Substitutions in a nanobody directed at a RelE/ParE family toxin

The nanobody covers a surface formed by the N-terminal strand and neighbouring helices of its target, a bacterial RelE/ParE family toxin from a type II toxin-antitoxin system. The strand offers backbone hydrogen bonds, and a hydrophobic patch lies beside it. All structures and outcomes described here are computed predictions, and none has been measured experimentally.

Target sequence: MQVTIQLLSSAINDLLDARRFYEQQRNGLGAYFFDSIFADIDKLTLYAGCHPKYFGYYRMLAKKFPYAIYYKMNDTSVAVVWRILDMRRSPYKIKQLLP

Starting nanobody sequence: EVQLVESGGGVVQPGGSLRLSCAASGFTFSSYNMYWYRQAAGIERELIASIFSGGPAYYVKSVKGRFTISRDNSENTMYLQMNSLRAEDTGLYYCAKTDPNILMIGGGPLEGDLYWGQGTLVTVSS

Predicted starting complex, target first:
Amino acid sequence: MQVTIQLLSSAINDLLDARRFYEQQRNGLGAYFFDSIFADIDKLTLYAGCHPKYFGYYRMLAKKFPYAIYYKMNDTSVAVVWRILDMRRSPYKIKQLLP
Amino acid sequence: EVQLVESGGGVVQPGGSLRLSCAASGFTFSSYNMYWYRQAAGIERELIASIFSGGPAYYVKSVKGRFTISRDNSENTMYLQMNSLRAEDTGLYYCAKTDPNILMIGGGPLEGDLYWGQGTLVTVSS
Repeated sequence: MQVTIQLLSSAINDLLDARRFYEQQRNGLGAYFFDSIFADIDKLTLYAGCHPKYFGYYRMLAKKFPYAIYYKMNDTSVAVVWRILDMRRSPYKIKQLLP
Repeated sequence: EVQLVESGGGVVQPGGSLRLSCAASGFTFSSYNMYWYRQAAGIERELIASIFSGGPAYYVKSVKGRFTISRDNSENTMYLQMNSLRAEDTGLYYCAKTDPNILMIGGGPLEGDLYWGQGTLVTVSS
């Protein structure tokens, strides 16, 4: 089963903010972060709905960065990514960012 | 009225290159994420590349490293540079837009409320 993936503007902004953060630390790291996170998100085409839930959202862990992708299934064929957040945040802060 | 007009398709040999254009009008082009889809005979349309309104790009695995999506906001035009073309790249290529609050990614052909151009045909054959 192949799933369509949509990112909401909140998740888009999370990605752009994180890309900027990593690029400031080292030239090219923002682009590497971006490519790595999209490679993780592509796994949702096959594995959406198979991840554990946290705060009412499925949570998929990024492979190379300490980030988590929070998403919901909109029927059986669409994964809607709501946030892409640094896992080093406290759980309380993460819960506040997930309506 | 929104219009998306694709051009630049043609016949090319394997290993060749083509550059597609998508001329946009009727909306604030610079505010939208834009997309290239393709459709081979007998197959549903599939996303191949996305470009954020801010400039970064996403590519599906089958074209990453070979295709480059770009945009010129002053000309209201999106481009797709296609290099190292293969027979399986043959198909009708569409540009598309959707709700500016959504970014479409992944390899699936499934739609949201996408607006499409008429398409431009790319044929890769020896």

Numbering is sequential along each chain and follows no antibody scheme. Residues belong to the nanobody unless marked as the target's.

In the starting design, CDR3 runs along the strand, with N101, L103 and I105 making backbone hydrogen bonds to target S9, L7 and I5, respectively. The side chains of L103 and I105 reach into the hydrophobic patch, while I102 and M104 rest on target Q6. F52, P56 and Y58 of CDR2 cover the helices, and framework K64 forms a salt bridge with target D35. Each mutant is made from and compared with the template, the best design so far.

N101→Y with I105→Y greatly decreases predicted affinity. In the template, both residues pair with the target backbone, and I105 fits among target I5, L7, F38 and I41. The mutant cannot be placed reliably. A large, polar-tipped ring may suit that pocket poorly, but either tyrosine could be responsible.

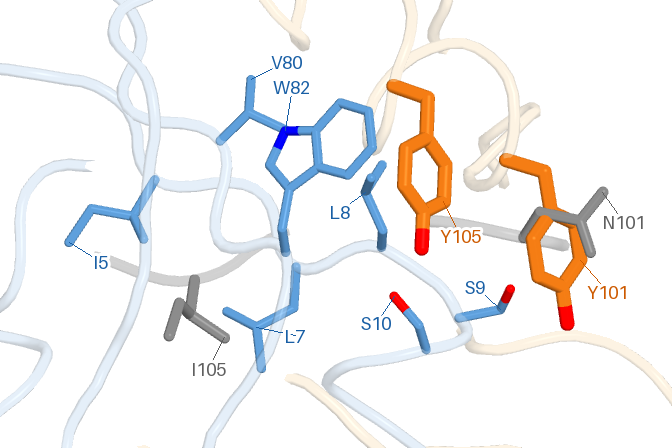
I105→Y and N101→Y overlaid on the template's pose, with old side chains gray, new ones orange and target residues, including I5, L7 and S9, blue. These views use one predicted model apiece and draw its polar contacts as dashes; a bond that most other predictions lack is treated as absent in the text.

L103→F with M104→F leaves predicted affinity essentially unchanged. F103 keeps its backbone bond and its packing on target I12 and F38, but loses side-chain contact with target L7. F104 reaches target T4 as well as Q6. Loss and gain may offset each other, and the template is kept.

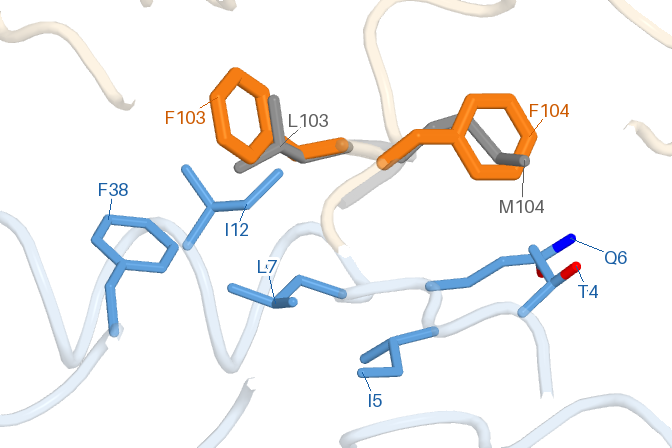
L103→F and M104→F with target T4, Q6, L7, I12 and F38.

Combining F52→P and L110→W is predicted to destabilize the complex. F52 covers target I12, L16, F34 and F38, whereas L110 only grazes target T4. No dependable binding geometry emerges. Proline may cover too little of the patch or distort CDR2, though the tryptophan could also contribute.

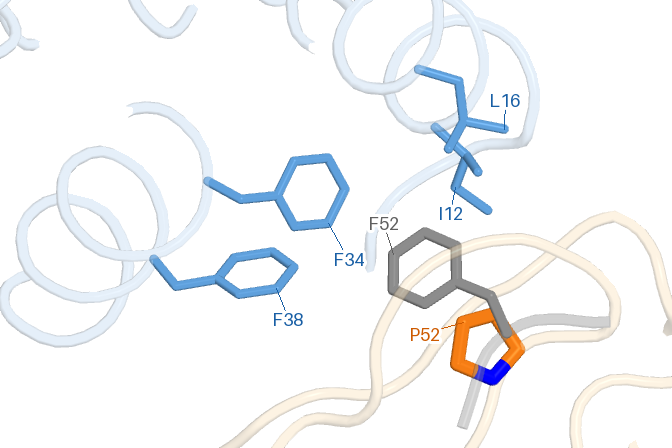
F52→P beside target I12, L16, F34 and F38.

With Y58→F and G107→Y, predicted affinity decreases. Y58 lies against target F38 and hydrogen-bonds to target D42, while G107 skims target Q2 and T45. The mutant's placement is uncertain. Loss of the tyrosine hydroxyl and added bulk at a flexible glycine are both plausible costs.

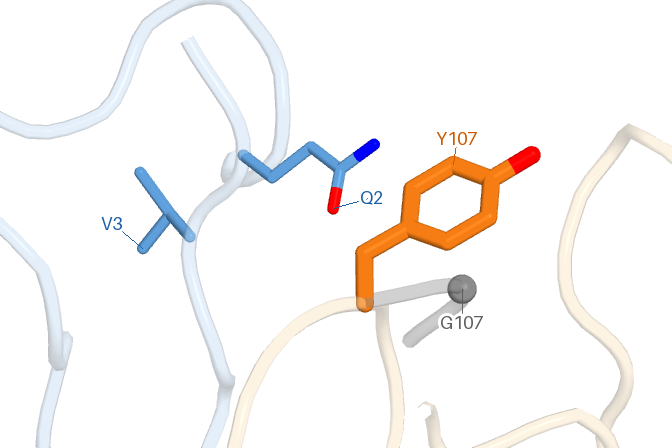
G107→Y near target Q2 and V3.

S31→K with F52→L increases predicted affinity. Position 31, in CDR1, has no persistent target contact before or after. L52 retains target L16 and F34 but gives up target I12 and F38. A smaller hydrophobic side chain may sit more comfortably on the helices, although neither substitution is tested alone. Both enter the template.

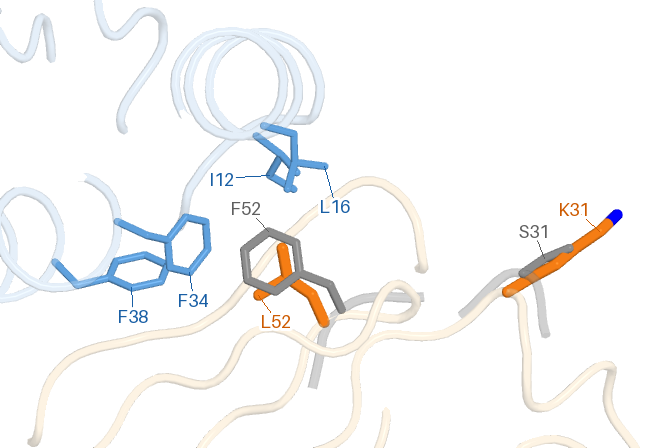
F52→L and S31→K, shown with target I12, L16, F34 and F38.

D113→Y alone is predicted to destabilize the complex. The aspartate has no lasting contact with the target, and the tyrosine merely brushes target Q6. Elsewhere, I102 regains packing on target Q6, lost in the preceding step, while Y58 stops packing on target D42. The cost may therefore be indirect.

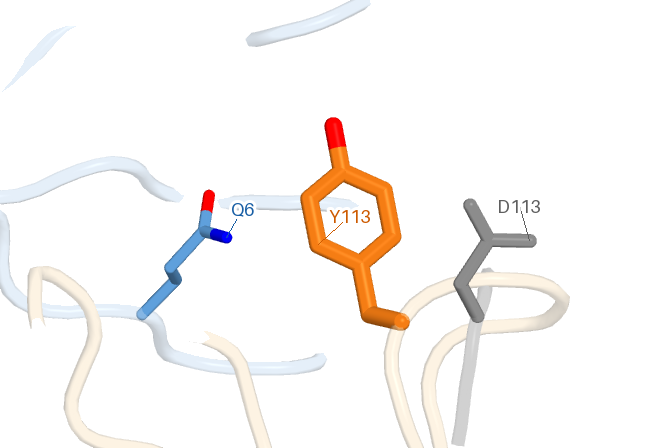
D113→Y near target Q6.

Introducing L103→F and I105→F decreases predicted affinity. Both rings keep the backbone bonds and hydrophobic partners of the residues they replace, but L52 loses target L16. Two large side chains sharing target L7 and F38 may shift the nanobody on the helices.

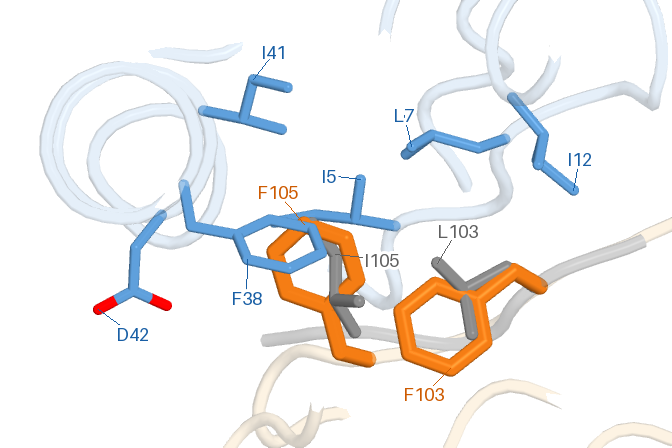
L103→F and I105→F among target I5, L7, I12, F38 and I41.

N101→D with I105→L is predicted to destabilize the complex severely. These positions bond to the backbone of target S9 and I5 in the template, and the mutant has no well-defined placement. A new charge at one end of the paired segment, or altered branching at the other, could disturb the pairing.

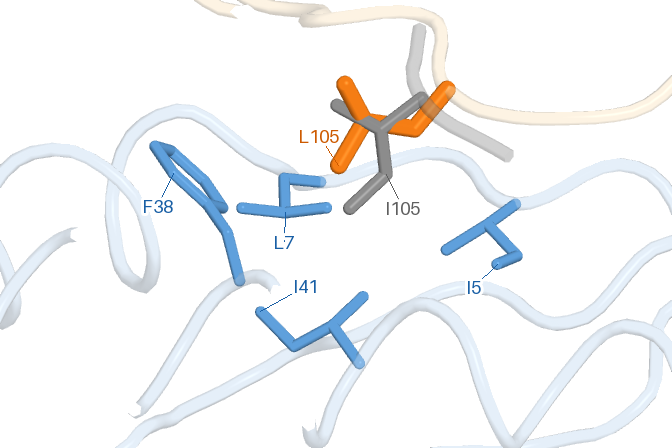
I105→L with target I5, L7, F38 and I41.

For I102→M with G106→H, predicted affinity decreases sharply. Both original residues touch the target only lightly. M102 now rests on target Q6, and H106 meets target Q2, I5 and T45, with a backbone bond to that I5, while L52 loses target L16. The added contacts do not explain the drop; the loop may need glycine's flexibility.

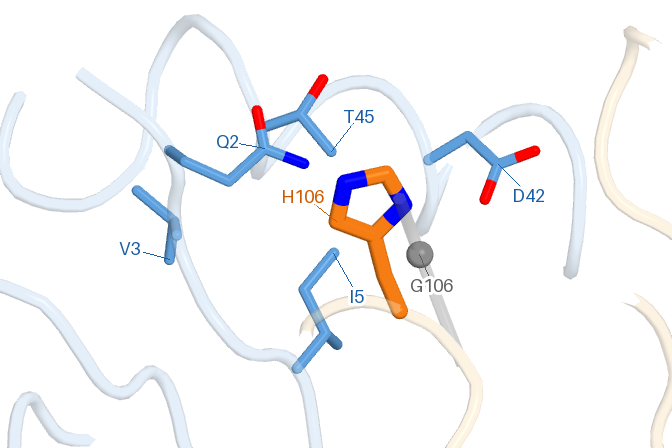
G106→H with target Q2, I5, D42 and T45.

Pairing I102→M with L114→F is predicted to stabilize the complex, and both are carried forward. M102 again turns a glancing contact with target Q6 into packing, and E111 gains contact with target T4. Position 114 has no steady target partner, so any effect there is probably on loop shape. The result points to H106 as the likelier liability in the previous mutant.

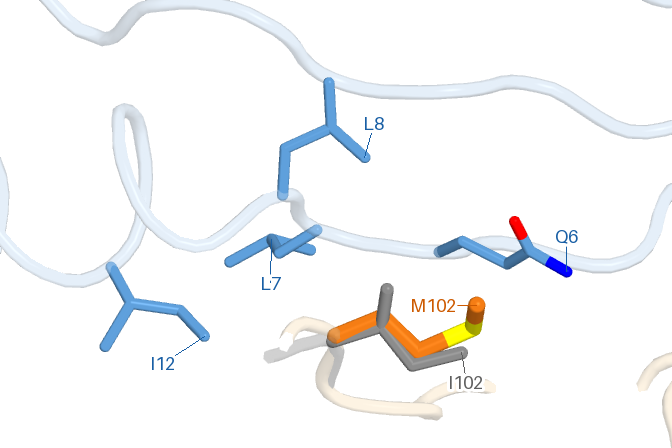
I102→M beside target Q6, L7, L8 and I12.

I105→L with F114→Y decreases predicted affinity. L105 keeps the isoleucine's partners, and position 114 stays out of the interface. G108 gains a hydrogen bond to target T4, but L52 loses target L16, P109 loses target Q2, and the K64 salt bridge breaks. A small change of shape may thus spread across the interface.

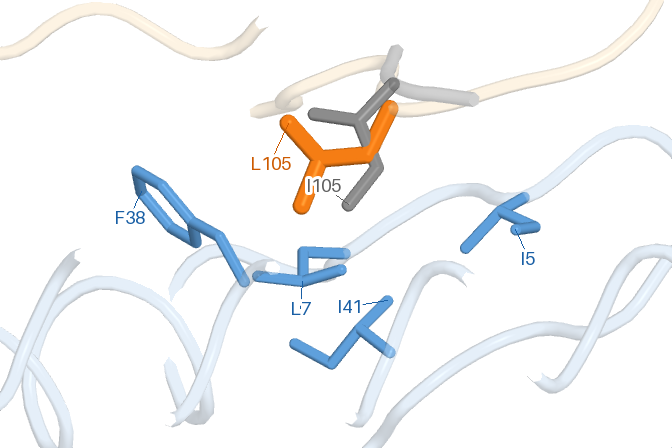
I105→L among target I5, L7, F38 and I41.

I105→L together with G108→A is predicted to destabilize the complex. A108 hydrogen-bonds through its backbone to target T4, G106 bonds to target I5, and L110 settles on target T4 and V78. Yet the same L52, K64 and P109 contacts disappear, which suggests that the shared leucine is responsible even though it keeps its own partners.

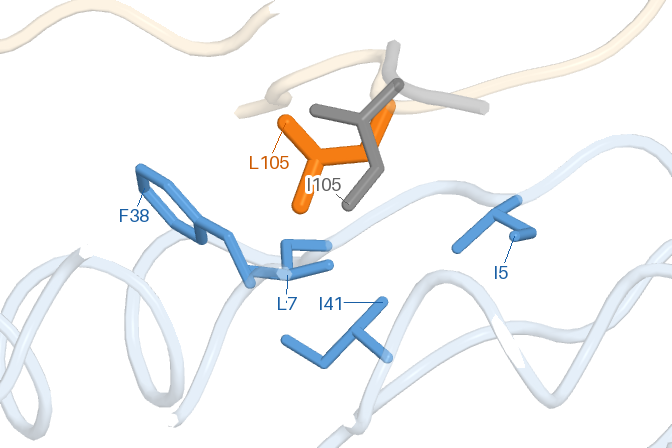
I105→L against target I5, L7, F38 and I41.

P56→I with L103→Q causes a large decrease in predicted affinity. In the template, P56 lies on target F34 and L103 sits among target L7, I12 and F38. No reliable complex is obtained. Burying a polar amide there would probably be costly, and replacing the proline may also loosen CDR2.

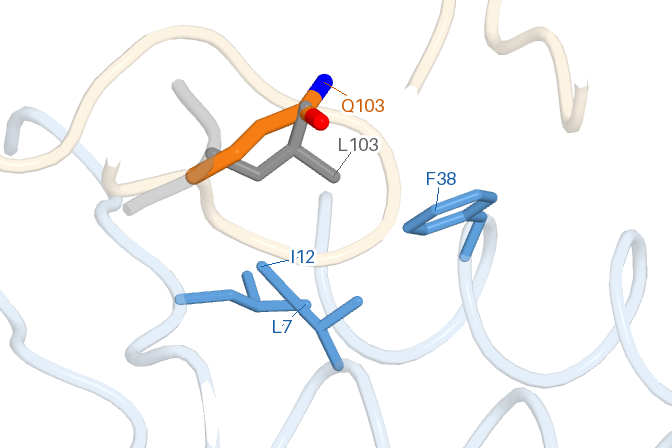
L103→Q overlaid on the template's pose, with target L7, I12 and F38.

When M104→L is combined with E111→D, predicted affinity decreases. L104 still contacts target Q6, but D111 loses the glutamate's packing on target T4 and V78, and P109 loses its contacts with target Q2 and T4. Aspartate keeps the charge but is one carbon shorter, so reach may matter here.

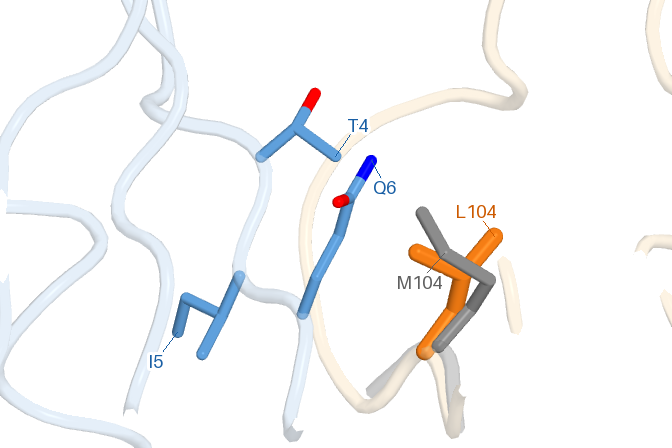
M104→L beside target T4, I5 and Q6.

L103→V with E111→S is predicted to destabilize the complex strongly, and the mutant's position on the target is unresolved. Both side chains are shortened. Valine may underfill the space among target L7, I12 and F38, while serine probably cannot reach target T4 and V78.

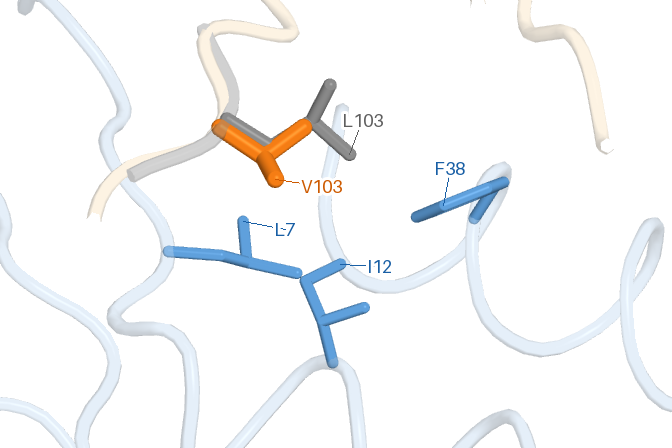
L103→V with target L7, I12 and F38.

D113→Y, now on the template carrying M102 and F114, increases predicted affinity and is retained. Neither side chain contacts the target steadily. Elsewhere, L52 gains packing on target F34, P56 on target L16 and L110 on target T4, while L103 and I105 lose packing on target L7, and I105 on target I41. The tyrosine may act through the conformation of CDR3, which would explain why its effect reverses between templates.

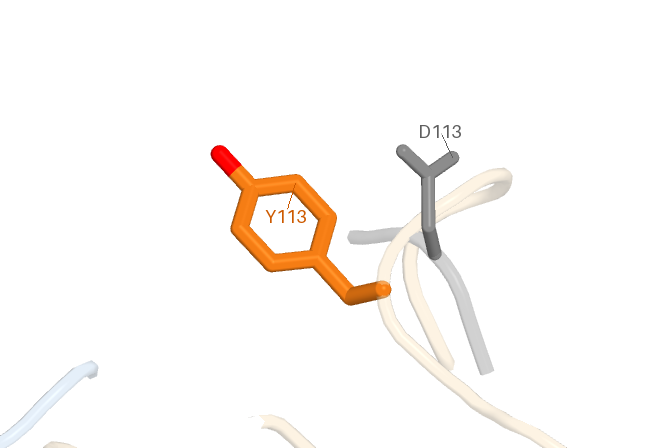
D113→Y, with no target residue near enough to be drawn.

Applied to this template, N101→D with I105→L greatly decreases predicted affinity. The original residues still bond to the backbone of target S9 and I5, and the mutant again lacks a trustworthy placement. Because I105→L does less harm in its other pairings, the aspartate probably adds to the loss.

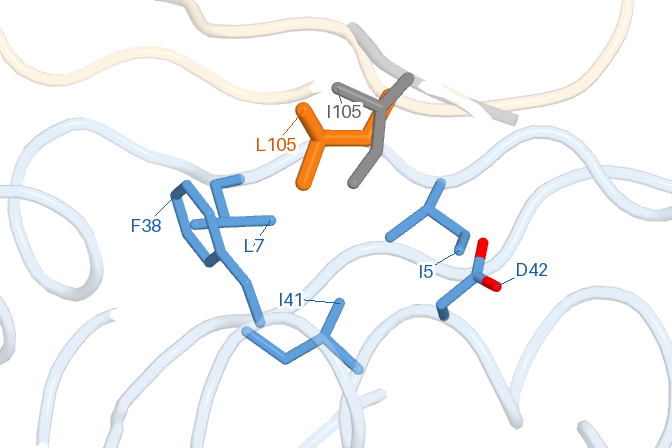
I105→L with target I5, L7, F38, I41 and D42.

M104→I with I105→N is predicted to destabilize the complex markedly. The nanobody adopts a different pose, in which position 104 no longer holds target Q6 and position 105 loses target I5 and F38, along with its backbone bond. A polar residue in place of a hydrophobic anchor is a likely cause, though its effect is not isolated.

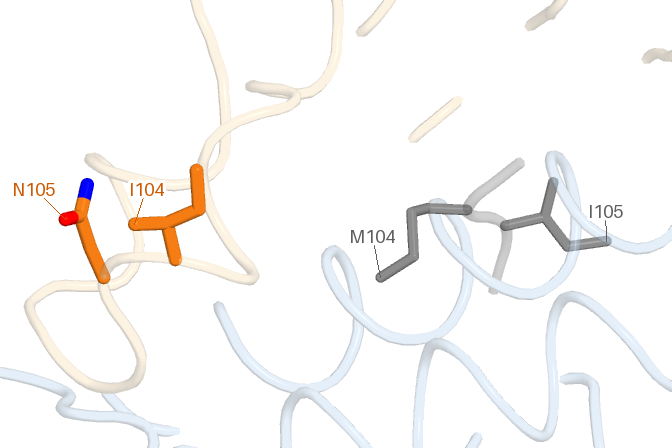
I105→N and M104→I, with the template overlaid on the new pose and no target residue near enough to be drawn.

With N101→S alone, predicted affinity decreases steeply. The backbone bond to target S9 survives. P56 loses target L16, while L103 and I105 recover packing on target L7, and I105 on target I41. These shifts do not account for so large a loss; the asparagine side chain may help to shape the loop.

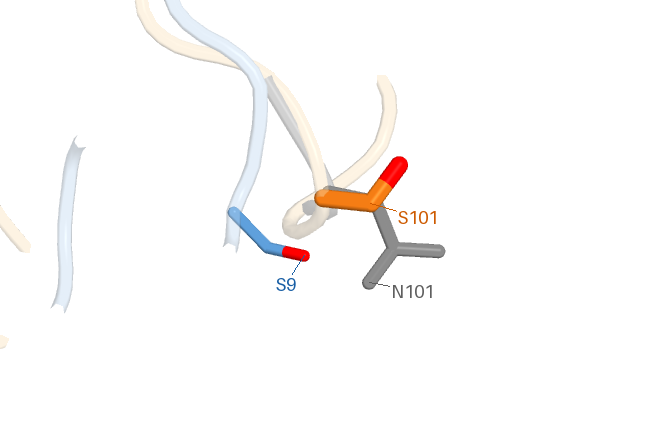
N101→S beside target S9.

The best design of the series carries S31→K, F52→L, I102→M, D113→Y and L114→F. Its predicted affinity is far higher than that of the starting design, and its interface is modelled with confidence.

Final nanobody sequence: EVQLVESGGGVVQPGGSLRLSCAASGFTFSKYNMYWYRQAAGIERELIASILSGGPAYYVKSVKGRFTISRDNSENTMYLQMNSLRAEDTGLYYCAKTDPNMLMIGGGPLEGYFYWGQGTLVTVSS

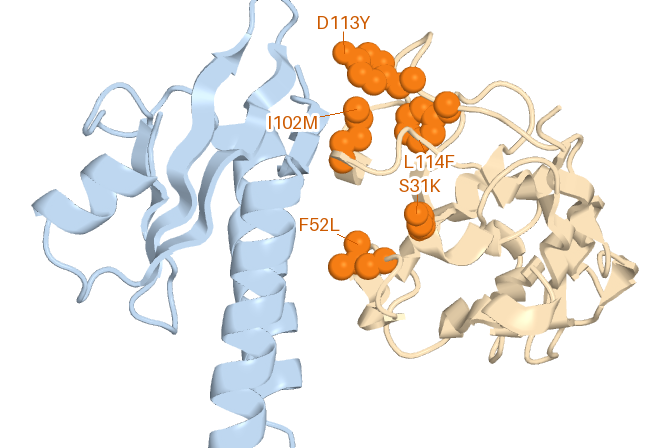
The final complex, with the target pale blue, the nanobody pale orange and side chains that differ from the start as orange spheres.

For this target, the predictions favor a CDR3 whose backbone pairs with target S9, L7 and I5 through positions 101, 103 and 105. They prefer asparagine at 101, leucine at 103 (phenylalanine is tolerated in one pairing) and isoleucine at 105. Methionines at 102 and 104 suit target Q6, and L110 covers target T4 and V78. On the helices, the favored arrangement places compact hydrophobic residues, L52 and P56, over target L16 and F34, with Y58 against target F38 and D42 and K64 opposite target D35. Aromatic residues at 113 and 114 are favored together, apparently indirectly, so their value depends on the rest of the loop.

The predictions argue against replacing N101. With less certainty, since the evidence comes from paired substitutions, they also disfavor polar or smaller residues at 103, polar, aromatic or differently branched residues at 105, bulk at glycines 106 and 107, a shorter side chain at 111, proline at 52 and loss of the Y58 hydroxyl. Extra contacts along the strand bring no predicted benefit when they come at the expense of contacts on the helices.